Side-chain swaps in a nanobody against a Marinoscillum J domain-containing protein

Target, the J domain-containing protein: MNLRAYLIGKKIDPDRLKSNESDLYKSFNIIFSQMHPDSFTAQKLFLINKLRRKYRLEKEPEENAVKQVKKVKPKIVPRLK

Starting nanobody: EVQLVESGGGLVQPGGSLRLSCAASDYISRLKMIGWYRQAPGKGREFVAAIFQNGRPKYADSVKGRFTISRDNSKNTVYLQMNSLRAEDTAVYYCAALKSFDSIYAYWGQGTQVTVSS

Co-folded model of the target and the binder:
């Protein structure tokens, strides 16, 4: 798992984070490469939650949004005349 | 939903010891991680120690060898034994838990004050 995929899984927009916090993003890449993702989550928990509030992923990237089809077809059809 | 209640904070002299407790409202065996974080005045909240579901502990470098995290599943409680306390350990200590590492929510306690002062 790479940092981009990790951030998407935490609902953090990686492009906004990289653009607005470039030094932090570089640091995260180094640190993330050196430990298990769960250890990274534990060690950075408060900061990750703060960044999620600041740079919330507003919609899933295309690779993660492949099946965002609601399984409920809005059968507005119940109004079938 | 997990409710967490910290206790065991207080005033202690440098070199002293304290044991913090974090009681959970759900079985701690179901949590992926439960741990301790601290916040000194004017600083951000920082990682102290965590215990993972498999029982493996992790520590911040600044506390290794002085602090020990442990759990008692029968009491739904996680402990932080703090030895050789220093003035820089003065902070509000928060317990935090994750049910899933994919979750966007961490459950936090309200904190307990630890003050190390001569």
């Amino acid at each position: 798992m790479n940092l981009r995929a990790y951030l998407i899984g935490k609902k953090i927009d990686p492009d906004r984070l990289k653009s607005n916090e470039s030094d932090l993003y570089k640091s995260f890449n180094i640190i993330f490469s050196q430990m298990h993702p769960d250890s990274f989550t534990a060690q950075k928990l408060f900061l990750i939650n703060k960044l999620r509030r600041k740079y919330r992923l507003e919609k899933e990237p295309e690779e993660n949004a492949v099946k965002q089809v609601k399984k409920v077809k809005p059968k507005i059809v119940p109004r079938l005349k | 939903e997990v409710q967490l209640v910290e206790s065991g904070g207080g005033l202690v002299q440098p070199g002293g010891s304290l044991r913090l407790s974090c009681a959970a409202s759900d079985y701690i065996s179901r949590l992926k991680m439960i741990g301790w974080y601290r916040q000194a005045p004017g600083k951000g909240r920082e990682f102290v120690a965590a215990i993972f579901q498999n029982g493996r502990p992790k520590y911040a470098d600044s506390v290794k060898g002085r602090f020990t995290i442990s759990r008692d599943n029968s009491k739904n409680t996680v402990y932080l034994q703090m030895n050789s306390l220093r003035a820089e350990d003065t902070a509000v200590y928060y317990c935090a838990a994750l049910k899933s590492f994919d979750s966007i929510y961490a459950y936090w306690g309200q904190g307990t004050q630890v003050t190390v002062s001569s």

The site is mostly helical. It centers on target Ala42, Leu45 and Phe46, flanked by polar residues including Lys10, Asp38, Ser39, Gln43 and Arg52. Binder framework residues Tyr37, Arg45, Phe47 and Trp108 cover the center, while the CDR loops reach the flanks. Numbering is sequential along each chain, with no antibody scheme.

All structures and binding outcomes here are computed, not measured. Every swap is in the binder, and each candidate is compared with the baseline, the best design so far.

The first candidate, lysine 99 to tyrosine with isoleucine 104 to leucine, is predicted to bind less tightly than the baseline. Binder Ile104 originally rests against target Lys10 and Arg52, while Lys99 has no steady partner. The new pose is too uncertain to explain the loss.

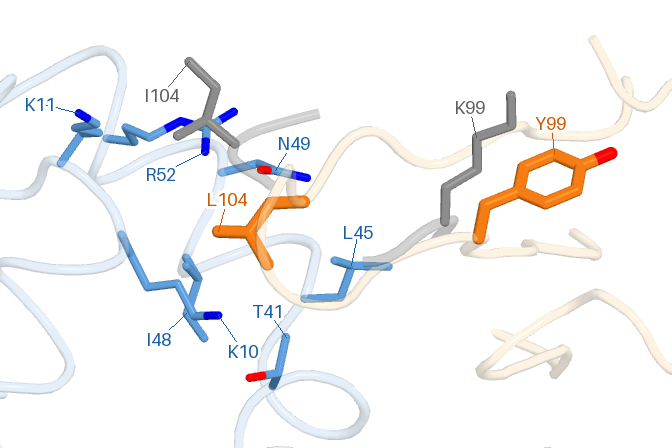
Binder swaps isoleucine 104 to leucine and lysine 99 to tyrosine near target Lys10, Leu45 and Arg52, with old side chains gray, new ones orange and target residues blue. Only one of the repeated predictions is pictured each time, with dashes for its possible hydrogen bonds; the description keeps to bonds found in a majority of the models.

The binder bearing phenylalanine 52 to alanine, aspartate 102 to glutamate, isoleucine 104 to glutamate and alanine 106 to leucine is modelled to stick far worse. No reliable pose emerges. Removing the ring that covers target Asp38 and Ala42 may cost packing, as may crowding target Leu45 from position 106.

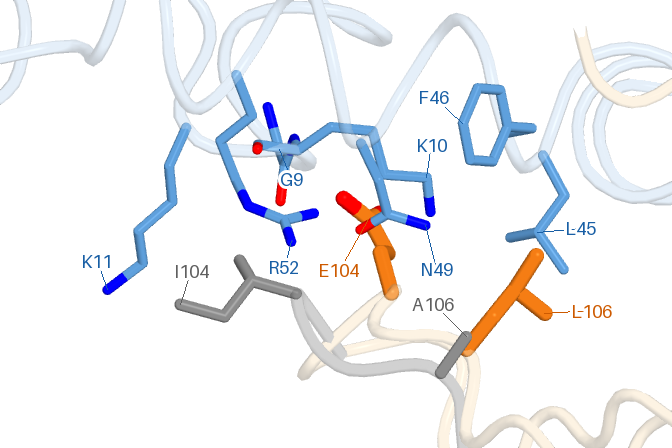
Isoleucine 104 to glutamate and alanine 106 to leucine, overlaid on the baseline pose near target Lys10, Leu45 and Arg52.

Swapping alanine 50 to glycine, phenylalanine 52 to tyrosine, serine 103 to alanine and isoleucine 104 to glycine is likely very detrimental to binding. The placement is uncertain. Glycine removes the side chain lying on target Lys10 and Arg52, and two new glycines could loosen the loops.

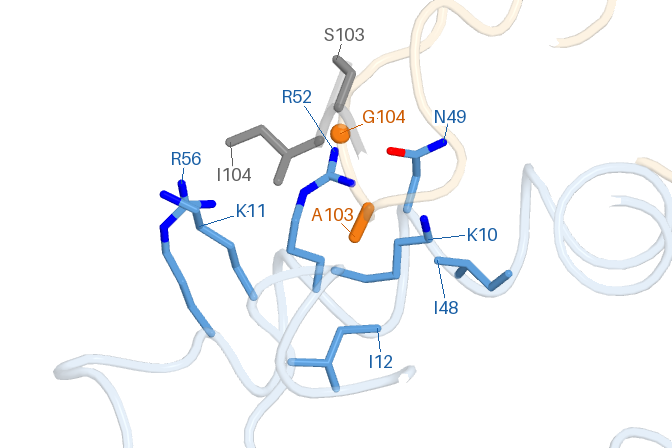
Isoleucine 104 to glycine and serine 103 to alanine, overlaid on the baseline pose near target Lys10, Asn49 and Arg52.

The candidate with methionine 33 to tyrosine and phenylalanine 52 to arginine behaves in the model as a badly compromised binder. Both original residues pack against target Ala42. The complex is poorly defined, but a rigid ring and a charge may be awkward neighbors for that small methyl group.

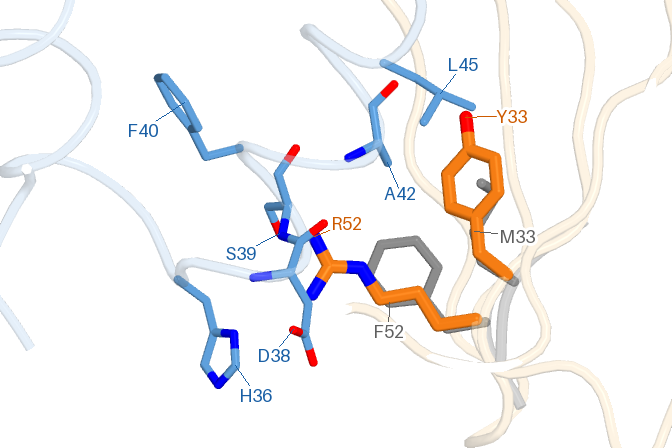
Methionine 33 to tyrosine and phenylalanine 52 to arginine, overlaid on the baseline pose near target Asp38 and Ala42.

With alanine 96 to proline and phenylalanine 101 to asparagine, the binder is expected to bind less tightly. Binder Phe101 lies against target Asp38 and Thr41, and its backbone hydrogen bonds to target Lys10. No dependable pose remains; asparagine offers less surface, and proline may distort the base of CDR3.

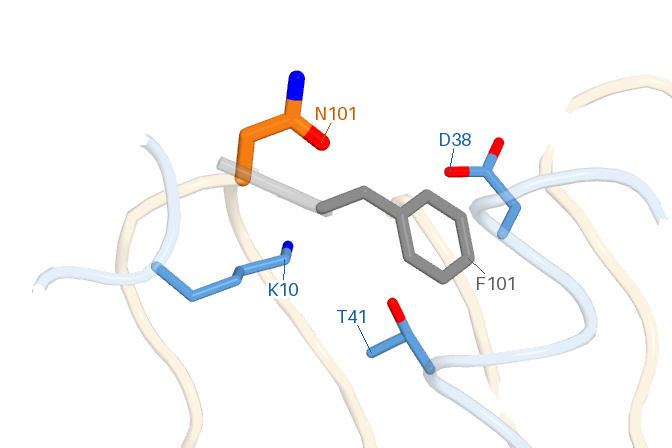
Phenylalanine 101 to asparagine near target Lys10, Asp38 and Thr41.

The leucine 98 to methionine, isoleucine 104 to serine variant has weaker predicted binding. Firm contacts with target Leu45, Lys10 and Arg52 become glancing ones. Binder Ala106 also leaves target Leu45, and binder Tyr37 stops packing on target Ala42, suggesting a looser fit overall.

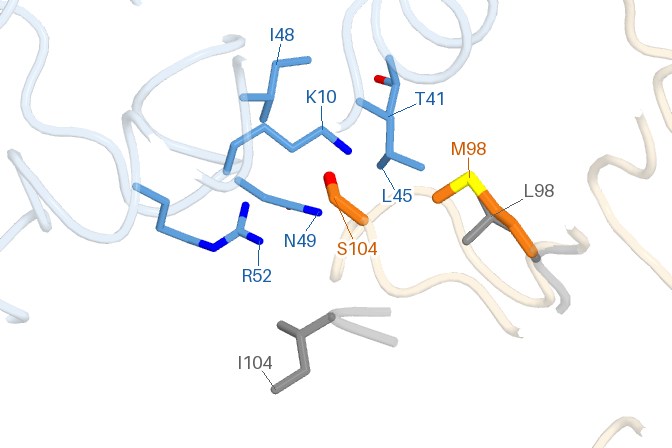
Isoleucine 104 to serine and leucine 98 to methionine near target Lys10, Leu45 and Arg52, with the old binder overlaid on the new pose.

A candidate bearing leucine 31 to phenylalanine, lysine 58 to asparagine, serine 103 to glutamine and isoleucine 104 to leucine is predicted to stick better. Position 104 moves from target Lys10 and Arg52 to Thr41, Leu45 and Ile48, a greasier patch that plausibly suits leucine. Binder Asn58 packs against target Ser39 and hydrogen bonds to Gln43, where lysine only grazed Ser39. Position 31 stays clear of the target, and binder Gln103 brushes target Arg52. Elsewhere, binder Arg56 gains target His36 and binder Tyr37 shifts its packing from target Ala42 to Phe46, while binder Ala106 and Trp108 release target Leu45. No swap earns sole credit, and all four carry forward.

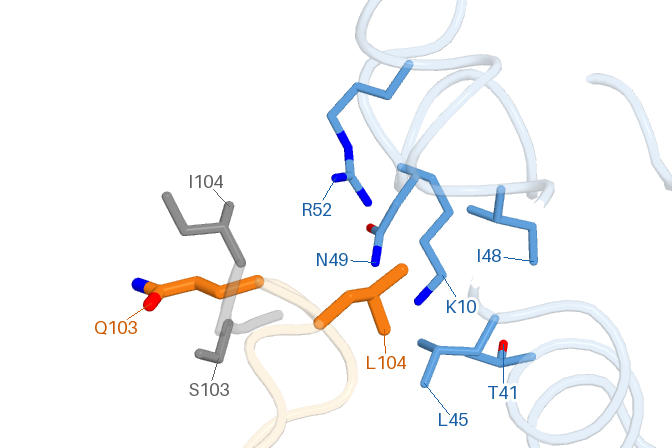
Isoleucine 104 to leucine and serine 103 to glutamine near target Thr41, Leu45, Ile48 and Arg52, with the old binder overlaid on the new pose.

Glutamine 103 to proline with leucine 104 to serine is likely detrimental to binding. The pose shifts, and binder Pro103 meets target Asn49, but Ser104 holds nothing steadily. Vacating the patch at target Thr41, Leu45 and Ile48 is the probable cost.

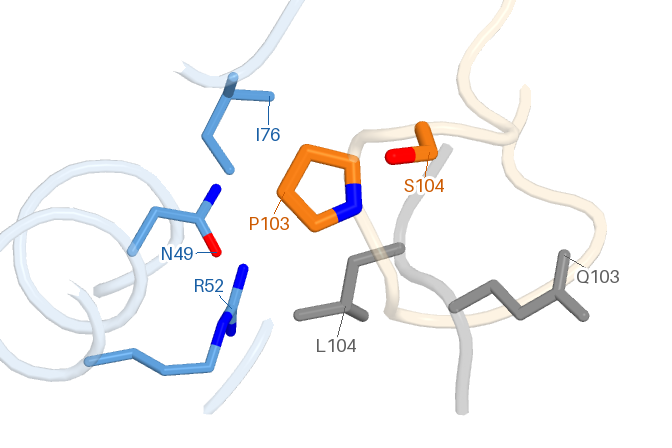
Leucine 104 to serine and glutamine 103 to proline near target Asn49 and Arg52, with the old binder overlaid on the new pose.

Combining alanine 50 to arginine, phenylalanine 52 to tyrosine, phenylalanine 101 to methionine and leucine 104 to methionine gives a severely compromised binder in the model, with no trustworthy placement. Three packing residues change at once, and arginine puts bulk and charge beside target Ala42, so the cause is unresolved.

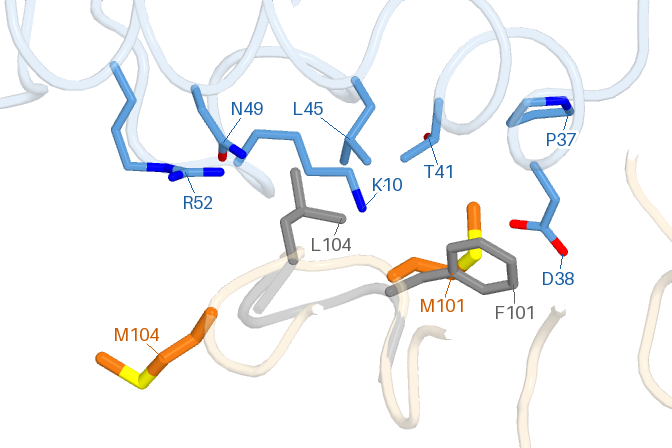
Leucine 104 and phenylalanine 101, each to methionine, overlaid on the baseline pose near target Asp38, Thr41 and Leu45.

With asparagine 58 to leucine and phenylalanine 101 to tyrosine, weaker binding is expected. Binder Tyr101 keeps the old contacts. Binder Leu58 packs against target Ser39 and Gln43 but cannot hydrogen bond to the latter, and binder Arg56 loses target His36. Either loss may contribute.

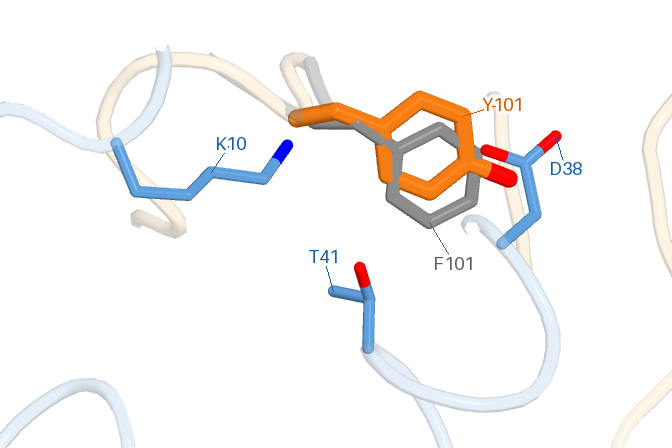
Phenylalanine 101 to tyrosine near target Lys10, Asp38 and Thr41, with the old binder overlaid on the new pose.

The proline 57 to threonine, lysine 99 to tyrosine variant is predicted to bind more tightly. Neither position steadily touches the target before or after, so contacts do not explain the gain; altered loop shape is one possibility. Both swaps join the baseline. It now holds Tyr99 and Leu104, the pair that fared worse in the first candidate, so the surrounding sequence appears to matter.

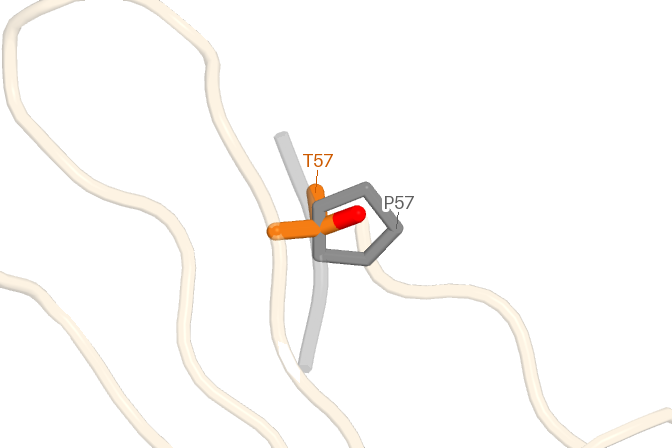
Proline 57 to threonine, with no target residue close enough to draw.

The binder bearing phenylalanine 52 to histidine, arginine 56 to tyrosine, tyrosine 59 to serine and phenylalanine 101 to asparagine is modelled to stick far worse. Its position is unclear. It gives up both phenylalanines on target Asp38 and the arginine that touches target His36 and hydrogen bonds to Ser39, probably weakening that whole flank.

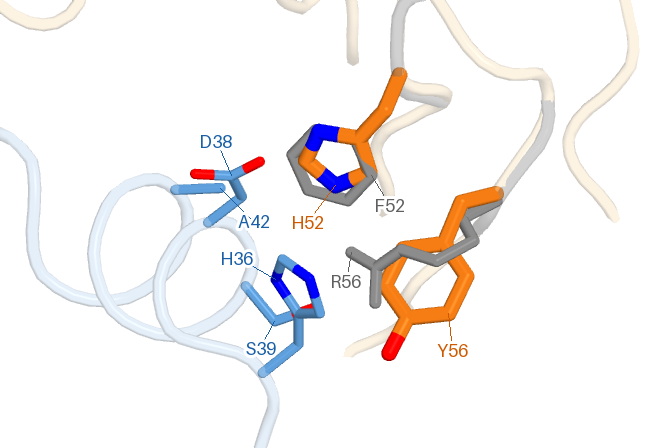
Phenylalanine 52 to histidine and arginine 56 to tyrosine, overlaid on the baseline pose near target His36, Asp38 and Ser39.

Leucine 98 to arginine with leucine 104 to isoleucine is likely to harm binding greatly. No convincing pose results. Arginine brings charge to a position grazing target Leu45, and isoleucine, branching nearer the backbone, may not reproduce leucine's fit against target Thr41, Leu45 and Ile48.

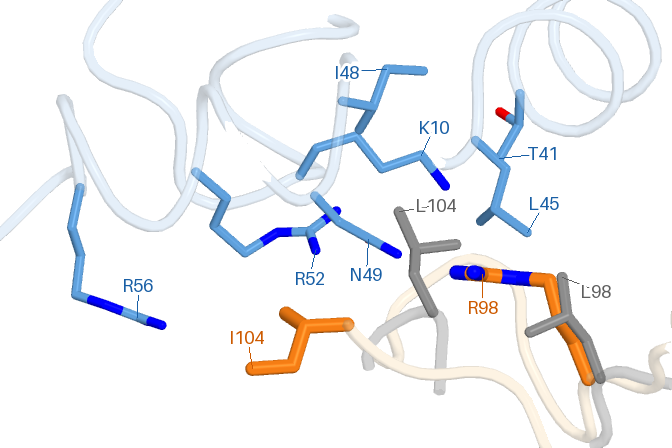
Leucine 104 to isoleucine and leucine 98 to arginine near target Thr41, Leu45 and Ile48.

The candidate with asparagine 58 to phenylalanine and glutamine 103 to proline behaves as an improved binder in the model. Binder Phe58 gives up the hydrogen bond to target Gln43 but spans Met35, Ser39 and Gln43; this broader packing may compensate in a way leucine's did not. Binder Pro103 has no steady contact, losing glutamine's backbone hydrogen bond to target Arg52. Binder Trp108 regains target Leu45, while binder Phe52 releases target Ser39 and Ala42. Both swaps carry forward.

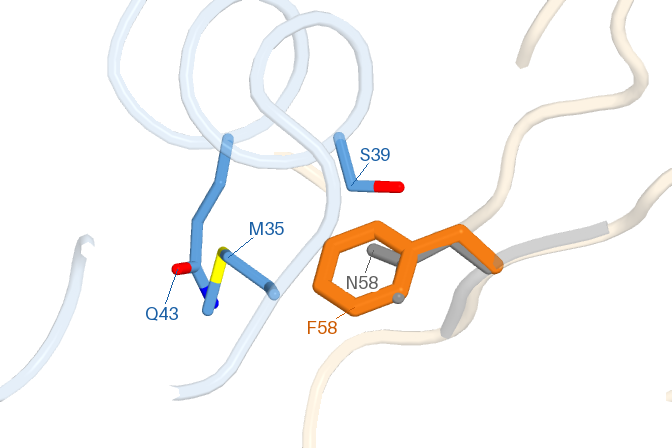
Asparagine 58 to phenylalanine near target Met35, Ser39 and Gln43, with the old binder overlaid on the new pose.

With phenylalanine 52 to tyrosine and proline 103 to lysine, the binder is expected to bind far less tightly. The pose is unreliable. Binder Phe52 packs against target Asp38 and may have no room for a hydroxyl, although losing proline's rigidity could also matter.

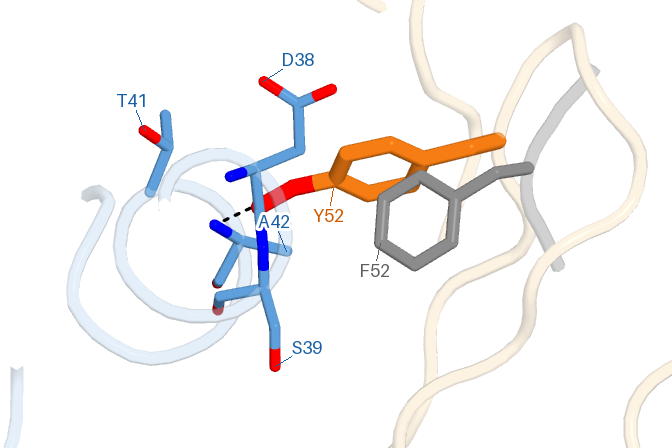
Phenylalanine 52 to tyrosine near target Asp38, Ser39 and Ala42.

The phenylalanine 58 to tyrosine, leucine 104 to glycine variant has weaker predicted binding. The pose shifts: binder Tyr58 merely brushes target Ser39, Gly104 gives up leucine's packing, and binder Arg56 loses target His36 and Ser39. New contacts with target Ala42 and Leu45 apparently do not compensate.

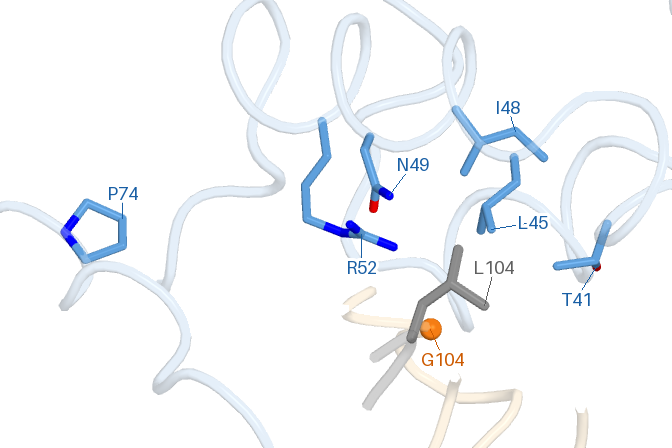
Leucine 104 to glycine near target Thr41, Leu45 and Ile48.

A binder bearing methionine 33 to phenylalanine, phenylalanine 52 to leucine, phenylalanine 101 to methionine and leucine 104 to glycine is predicted to stick far worse. It cannot be placed with confidence. All four original residues pack against the target, from Asp38 to Ile48, so several losses may add up.

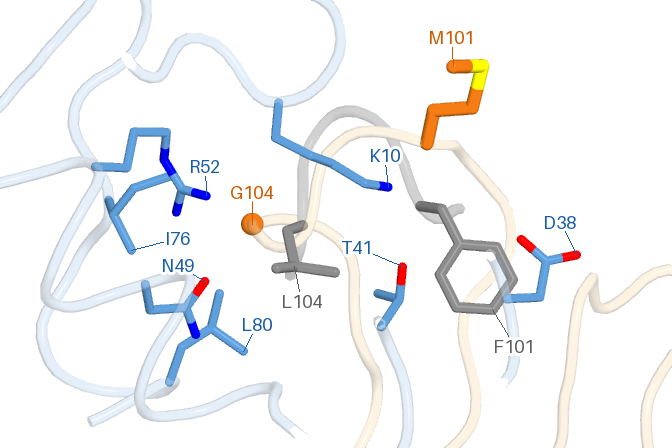
Leucine 104 to glycine and phenylalanine 101 to methionine near target Lys10, Asp38 and Thr41.

Alanine 50 to valine with tyrosine 105 to arginine is likely detrimental to binding. Binder Val50 packs against target Ala42, which alanine only grazed, and position 105 still has no steady partner. Binder Asp102 gains a salt bridge to target Arg52, and binder Pro103 takes over target Thr41 and Leu45. However, binder Leu104 loses both and Phe101 loses Thr41, apparently a poor trade.

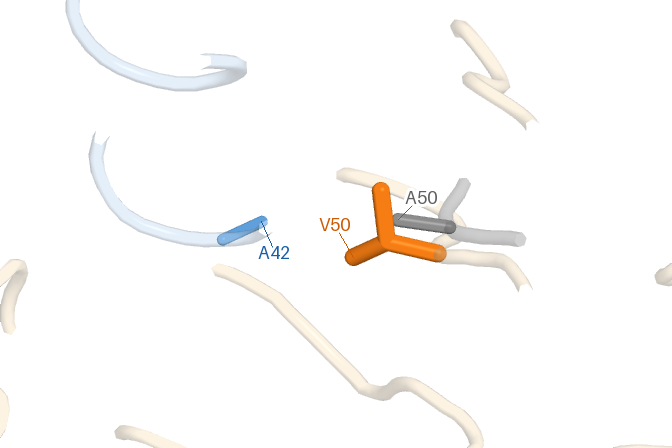
Alanine 50 to valine beside target Ala42.

The best design overall carries Phe31, Thr57, Phe58, Tyr99, Pro103 and Leu104. It is predicted to bind far better than the start, with moderate confidence in the interface.

Final nanobody: EVQLVESGGGLVQPGGSLRLSCAASDYISRFKMIGWYRQAPGKGREFVAAIFQNGRTFYADSVKGRFTISRDNSKNTVYLQMNSLRAEDTAVYYCAALYSFDPLYAYWGQGTQVTVSS

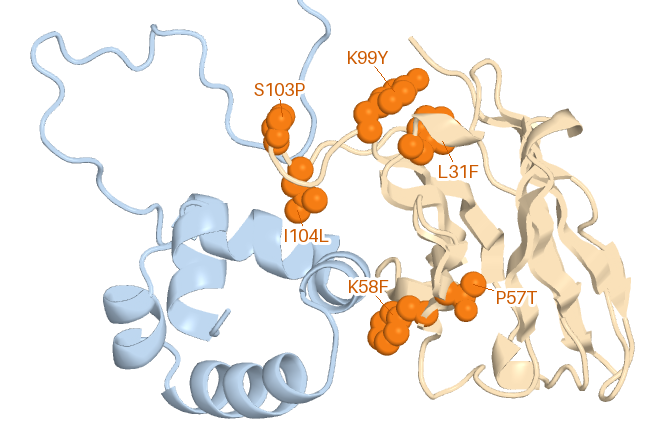
The final complex, with the target pale blue, the binder pale orange and side chains that differ from the start as orange spheres.

Against this target, the predictions favor broad nonpolar packing. Binder Met33, Tyr37, Arg45, Phe47 and Trp108 together cover target Ala42, Leu45 and Phe46, with Tyr37 hydrogen bonding to the Ala42 backbone. Around that core they favor leucine at binder position 104 for target Thr41, Leu45 and Ile48, and phenylalanine at 58 for target Met35, Ser39 and Gln43. They also favor keeping phenylalanines at 52 and 101 against target Asp38, and arginine at 56 for target His36 and Ser39.

The predictions disfavor small or charged residues at binder position 104, larger ones at 50, arginine at 98, and replacing either Phe52 or Phe101. Every candidate that changes Phe52 is predicted to bind far worse, even with tyrosine. Since swaps always come in groups, these preferences remain inferences.